The target is a LysR family transcriptional regulator from Acidaminococcus.

Target sequence: MEKDLVETFLTIAKVNNISEASRVLYVSQATVSYRLKQLERQVGAQLVLRQQGSRGTQLTPNGKRLLPLAQSWLSVNMAFENFQPQE

Starting minibinder: SKKKKKKKKKLQKAFQKLMDKIIKKALKADEDDDDDEDELLGLFDQNFVRLHRIFAATGNSPLYPSFKKFFKKVMEQVKERREKKKKKKK

Predicted starting complex, target first:
């Protein structure tokens, strides 16, 4: 998983709306949808339901399970950015 | 230096691949495999020497505690789903 994909997923889960997530992230809705599809491919599970006529975005059971794991994944990656390797 | 940045990026990619594999297995754990907890523990144990080597290279970094917390959350989810499955069978 990449940082951009994880942050996009967390934003979708926070605002429950792909259009609003695109505005928060300063990218197109097409970019948001692309990143979500890439993350679903990498984890091997559908994370978000695309309901017809729905104004909101719903998480699948796997999306709900991923949410706290994705937050922790991001924390590990932030710790990695701050460490200095010893030679 | 460029050597330190390449080494850090290589270690970061290795950690990301391990976490991605753990997440992928954890999300699939609830369907038909009661051994999922043992498989996740096996992945952690198989990588323990590598994690220890990375910890030694990082010195006093929060990297290992952050990874340990991540893995603990994974195991908690798998155990919770396993307990719900046991209650439905009985």
């Amino acid at each position: 998983m990449e940082k951009d994909l994880v942050e996009t997923f967390l934003t979708i889960a926070k605002v429950n709306n792909i259009s609003e997530a695109s505005r928060v992230l300063y990218v197109s809705q097409a970019t948001v949808s692309y990143r979500l599809k890439q993350l679903e491919r990498q984890v091997g599970a559908q994370l978000v339901l695309r309901q017809q006529g729905s104004r909101g975005t719903q998480l699948t059971p796997n999306g709900k399970r991923l949410l706290p794991l994705a937050q922790s994944w991001l924390s590990v990656n932030m710790a990695f950015e701050n460490f200095q390797p010893q030679e | 230096s460029k050597k330190k940045k390449k080494k850090k990026k290589k270690l970061q990619k290795a950690f990301q691949k391990l976490m991605d594999k753990i997440i992928k297995k954890a999300l699939k754990a609830d369907e038909d495999d009661d051994d999922d907890e043992d498989e996740l523990l096996g992945l952690f144990d198989q990588n323990f020497v590598r994690l220890h080597r990375i910890f030694a290279a990082t010195g006093n970094s929060p990297l290992y505690p952050s990874f340990k917390k991540f893995f603990k959350k994974v195991m908690e989810q798998v155990k919770e789903r396993r307990e719900k499955k046991k209650k439905k069978k009985k």

All structures and effects on binding described here are computed, not measured.

What happens with Q16N, which shortens a first-helix side chain that rests on the target's Trp73 and hydrogen-bonds to its Asn77? Predicted affinity is about the same, so the starting design remains the incumbent, the best so far. Asn16 makes the same contacts, suggesting that the shorter amide still reaches.

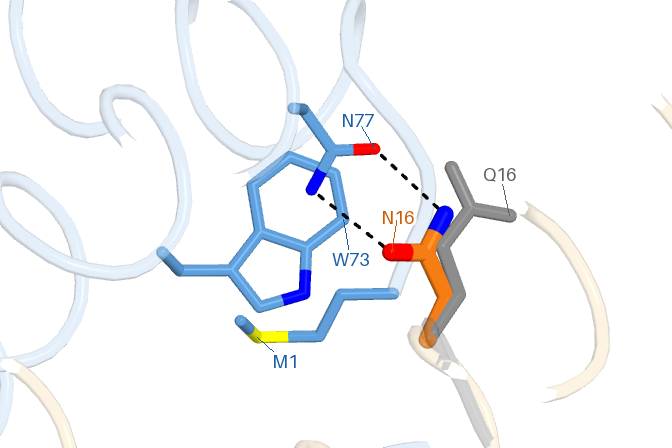
Q16N near the target's Met1, Trp73 and Asn77, with the old side chain gray, the new one orange and target residues blue. These views use one predicted model apiece and draw its polar contacts as dashes; the discussion ignores those that don't recur across predictions.

How does the third helix respond to L63F, F67R and Q77T together? Leu63 lies against the target's Ala79 and Phe80, Phe67 grazes its Val76, and Gln77 touches its Leu69 and Arg65, hydrogen-bonding to the latter's backbone. The mutant is predicted to weaken binding greatly. No reliable pose emerges; extra bulk and charge beside a nonpolar surface may be responsible, but the mutations cannot be separated.

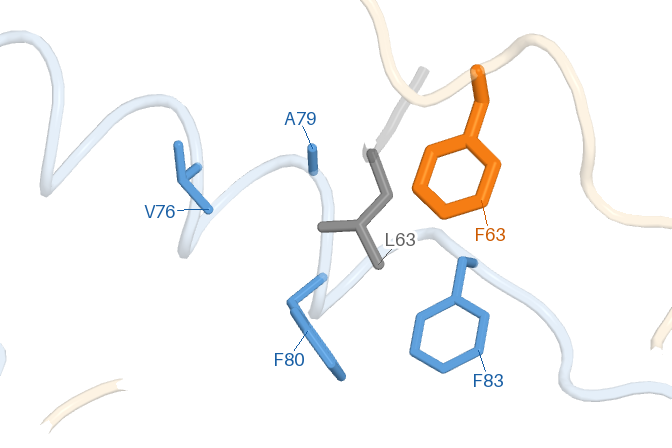
L63F, laid onto the earlier design's pose, near the target's Val76, Ala79, Phe80 and Phe83.

What about P62K, replacing a third-helix proline that only brushes the target's Ala79? Predicted affinity hardly moves, and the incumbent stays. Lys62 finds no lasting partner, and the proline probably contributed little to this interface.

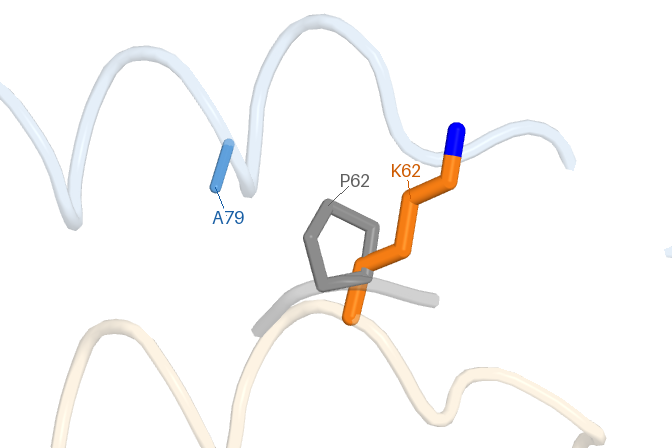
P62K beside the target's Ala79.

What does N47E do at a second-helix position with no stable target contact? It is predicted to strengthen binding, and the mutant becomes the incumbent. Glu47 makes no stable contact either. Elsewhere, the binder's Gln12 gains a hydrogen bond to the target's Glu81, Ile23 reaches its Met1 and Phe55 its Pro85, while Lys8 stops packing on its Phe83. The effect seems indirect, perhaps through how the helices settle.

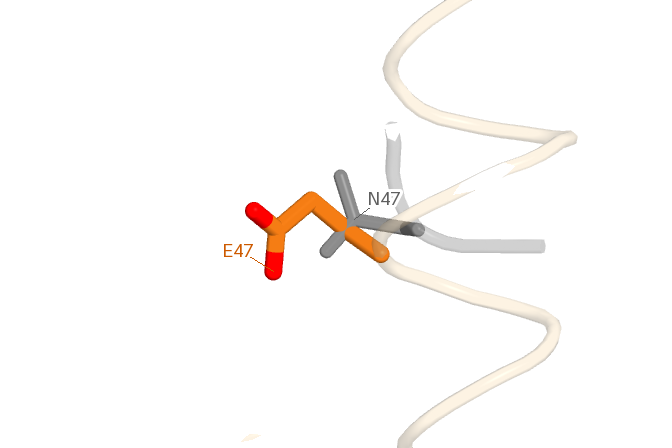
N47E, with no target residue close enough to draw.

Next, how does D20Y fare, given that the first helix's Asp20 touches the target's Met1 and hydrogen-bonds to its backbone? Predicted affinity is lower, and the incumbent stays. Tyr20 touches the target's Met1 and Gln42, but its hydrogen bond moves to the Gln42 backbone. The binder's Ile23 also loses the target's Leu66, so the large ring may displace the helix.

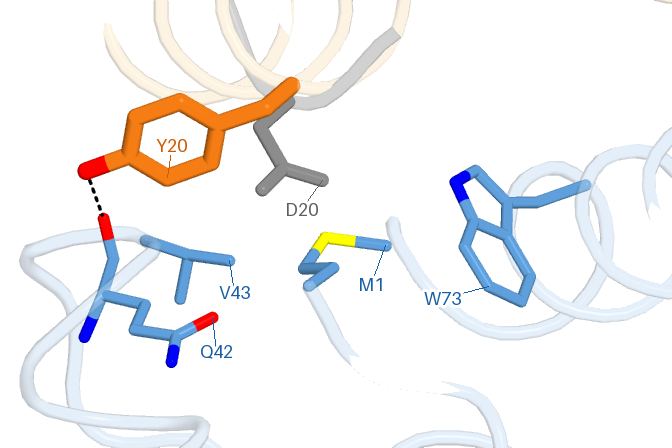
D20Y among the target's Met1, Gln42, Val43 and Trp73.

What follows from combining Q16N, K17E and F55Y? Gln16 meets the target's Trp73 and Asn77, Lys17 has no regular partner, and Phe55, in the second helix, sits against the target's Phe80, Phe83 and Pro85. The combination is predicted to weaken binding and is dropped. Asn16 preserves its contacts and Glu17 makes none, but Tyr55 retains only Phe83. A hydroxyl may suit this nonpolar patch poorly, though F55Y is not tested alone.

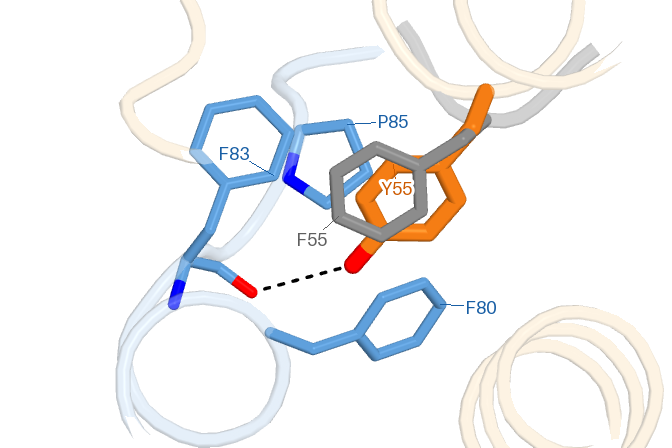
F55Y near the target's Phe80, Phe83 and Pro85.

And K4F, Q12R and F70T? In the first helix, Lys4 forms a salt bridge with the target's Glu87, while Gln12 touches its Phe80 and hydrogen-bonds to its Asn77 and Glu81; in the third, Phe70 rests on its Ser72. Predicted affinity is far lower, and the incumbent stands. The complex cannot be modelled with confidence, so any of these mutations could be responsible.

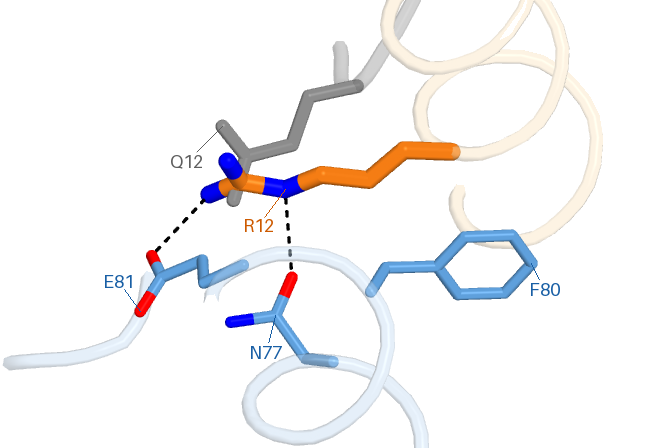
Q12R near the target's Asn77, Phe80 and Glu81.

What is the effect of S66A, which removes the hydroxyl from a third-helix residue touching the target's Val76? Binding is predicted to be essentially unchanged, and the mutation is not kept. Ala66 touches the same valine, suggesting that the hydroxyl is dispensable.

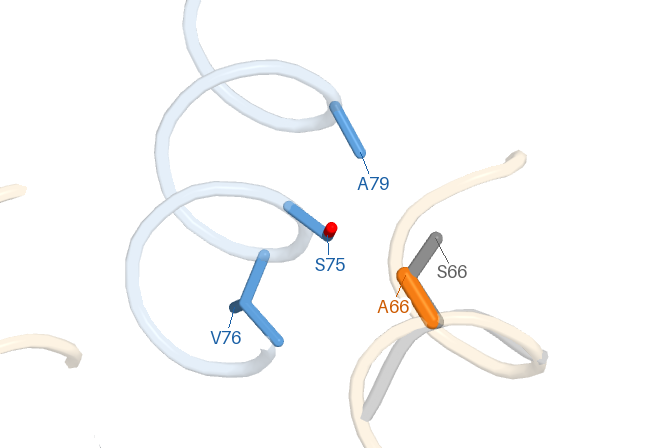
S66A beside the target's Ser75, Val76 and Ala79.

How do L11K, Q12L and Q77S play out? Leu11 and Gln12 both touch the target's Phe80; Gln12 hydrogen-bonds to its Asn77 and Glu81, and Gln77 to its Arg65 backbone while touching its Leu69. This mutant has lower predicted affinity and is set aside. Lys11 and Leu12 still reach Phe80, but leucine cannot make those hydrogen bonds, and Ser77 scarcely reaches Arg65. Lost polar contacts, or a charge beside the aromatic ring, could explain the decline.

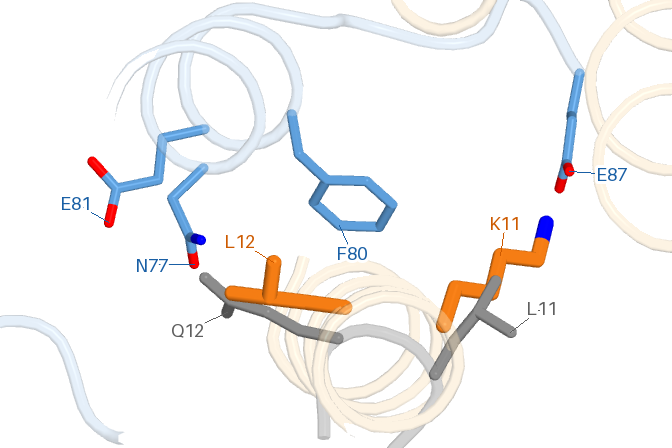
Q12L and L11K near the target's Asn77, Phe80, Glu81 and Glu87.

What if F70I alone replaces the ring lying on the target's Ser72? The mutation is predicted to weaken binding sharply, and Phe70 stays. Ile70 touches the target's Ser72 and also Trp73, but the binder's Lys8, Gln12 and Ile23 lose contacts with the target's Phe80, Glu81 and Leu66, respectively. Phenylalanine's shape may hold the helices in position in a way a branched side chain cannot.

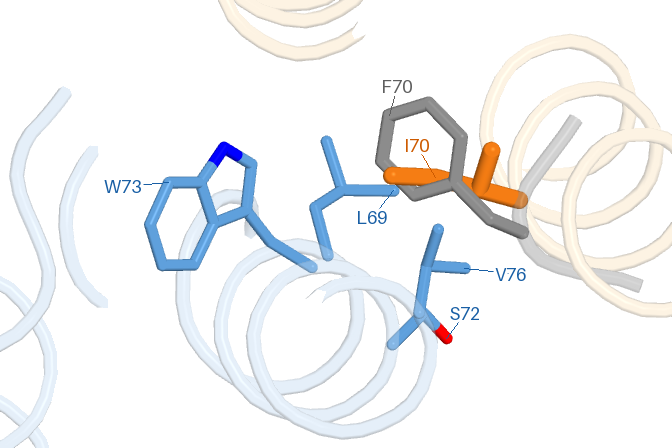
F70I among the target's Leu69, Ser72, Trp73 and Val76.

Where do Q12R, H52K and R81M lead? Gln12 meets the target's Asn77, Phe80 and Glu81, the second helix's His52 has no stable target contact, and the third helix's Arg81 lies against the target's like-charged Arg65. Predicted affinity falls steeply, leaving the incumbent in place. Arg12 gains a salt bridge to Glu81 and Met81 removes the repulsion, while Lys52 contacts nothing. However, the binder's Phe55 leaves the target's Phe80, Phe83 and Pro85, a loss that may outweigh the improved charge pairing.

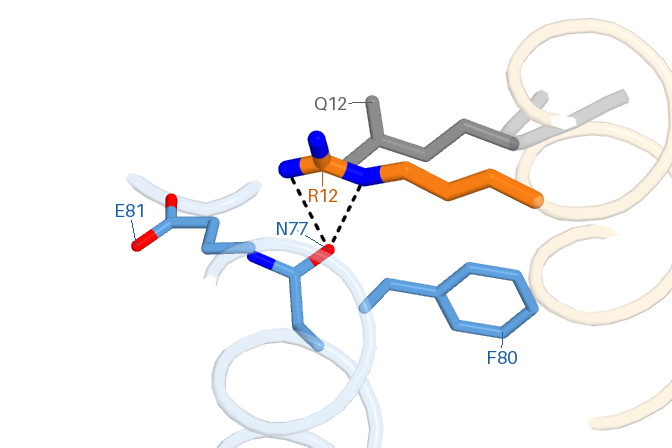
Q12R beside the target's Asn77, Phe80 and Glu81.

What comes of M19V, S66G and F70Y? The first helix's Met19 lies across the target's Trp73 and Val76, Ser66 touches that valine, and Phe70 meets the target's Ser72. Binding is predicted to be much weaker, and the mutant is discarded. No dependable pose is found. Valine's short reach, glycine's tendency to loosen helices and tyrosine's hydroxyl are all plausible causes.

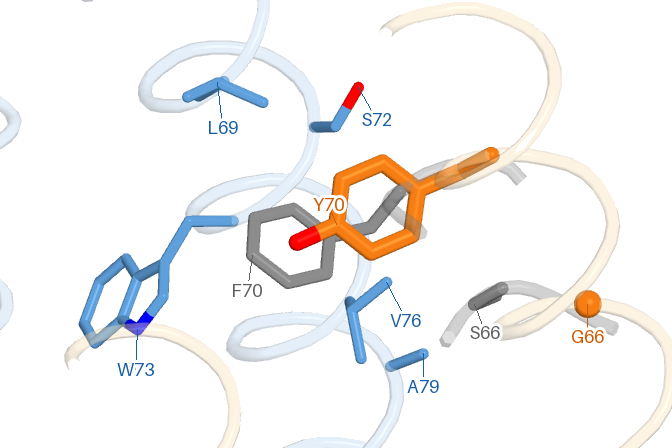
F70Y and S66G near the target's Leu69, Ser72, Trp73, Val76 and Ala79.

How does M19W, enlarging the side chain that spans the target's Trp73 and Val76, turn out? Predicted affinity is much lower, so Met19 remains. Trp19 touches the target's Met1, Leu66, Leu69, Ala70 and Trp73, but leaves Val76, and the binder's Gln16 loses Trp73. The rigid ring probably disturbs a fit that flexible methionine allows.

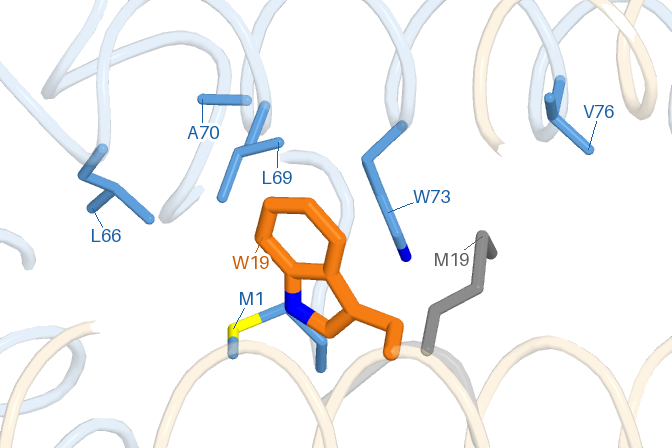
M19W among the target's Met1, Leu66, Leu69, Ala70, Trp73 and Val76.

What do K8R, K17E and K28H do to the first helix? Lys8 touches the target's Phe80 and hydrogen-bonds to the backbone of its Glu81 and Phe83; Lys17 and Lys28 have no steady partners. Together they are predicted to strengthen binding, and all enter the new incumbent. Arg8 stays on Phe80 and bonds to the Phe80 and Phe83 backbone. His28 reaches the backbone of the target's Val43 and Gly44, while Glu17 makes no contact. Anchoring both ends of the helix may help, though no mutation can be credited individually.

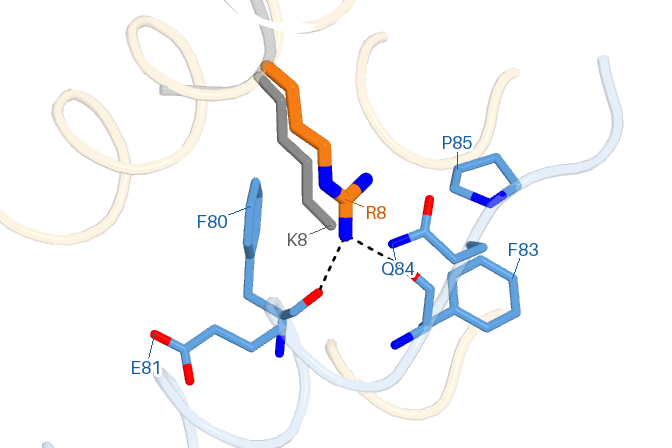
K8R near the target's Phe80, Glu81, Phe83, Gln84 and Pro85.

What about F67A, trimming a third-helix ring that now rests on the target's Val76? A large drop in affinity is predicted, and the incumbent holds. Ala67 hardly reaches the valine, and the binder's Arg8 loses its packing on the target's Phe80 and its bond to the Phe83 backbone. The ring likely supports the binder's core as well as the interface.

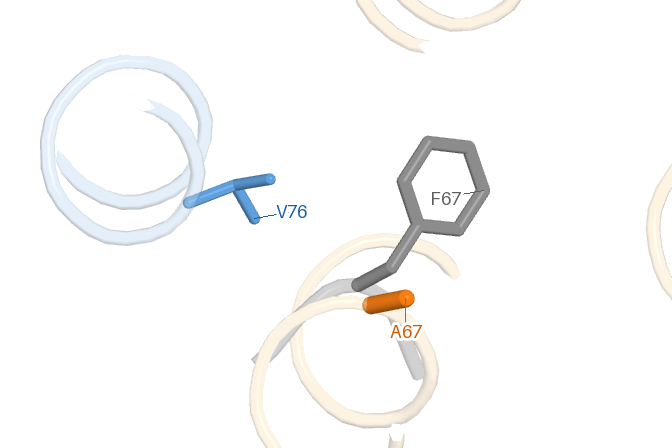
F67A beside the target's Val76.

What happens when K4M removes the charge that pairs with the target's Glu87? Predicted affinity stays about level, and Lys4 is retained. Met4 has no persistent contact, so this peripheral salt bridge apparently adds little.

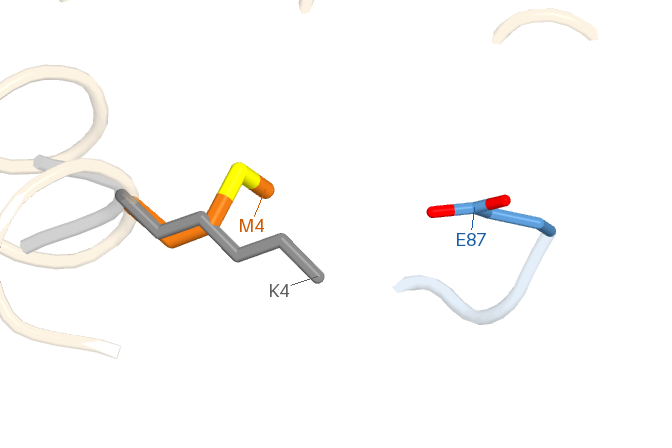
K4M near the target's Glu87.

How do Q16N, A26I and K90Q perform together? Gln16 meets the target's Trp73 and Asn77, while Ala26 in the first helix and the terminal Lys90 have no stable target contact. They are predicted to weaken binding severely and are not kept. Asn16 holds its contacts, Gln90 makes none and Ile26 reaches the target's Leu69, but the binder's Phe55 loses the target's Phe80 and Phe83. Since Q16N was tolerated earlier, crowding by Ile26 is a plausible but unproven cause.

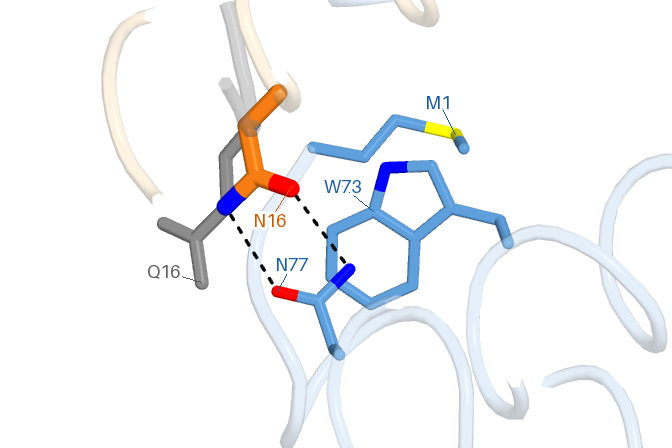
Q16N beside the target's Met1, Trp73 and Asn77.

The best design carries K8R, K17E, K28H and N47E, with a confidently modelled interface and far higher predicted affinity than the start.

Its sequence: SKKKKKKRKKLQKAFQELMDKIIKKALHADEDDDDDEDELLGLFDQEFVRLHRIFAATGNSPLYPSFKKFFKKVMEQVKERREKKKKKKK

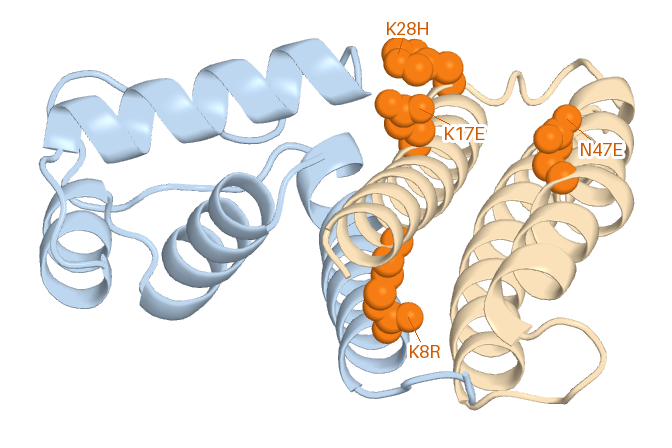
The final complex, with the target pale blue, the binder pale orange and side chains that differ from the start as orange spheres.

The predictions favor close nonpolar packing along the target's Leu69, Ser72, Trp73, Val76 and Phe80, continuing to Phe83 and Pro85. On the binder, that means flexible Met19, phenylalanines at 55, 67 and 70, and support from Leu11, Phe15, Ile23 and Leu63, though several of these were never varied alone. Position 66 accepts serine or alanine.

Around this patch, they favor hydrogen-bonding side chains: Arg8 and His28 toward the target's backbone, amides at 12, 16 and 77, and compact Asp20. Glu47 appears to help indirectly, while positions 4 and 62 tolerate the changes tried. They argue against large rings at 19 or 20, smaller side chains at 67 or 70, and mutants that pull Phe55 off the target, even when these offer new contacts or better charge pairing.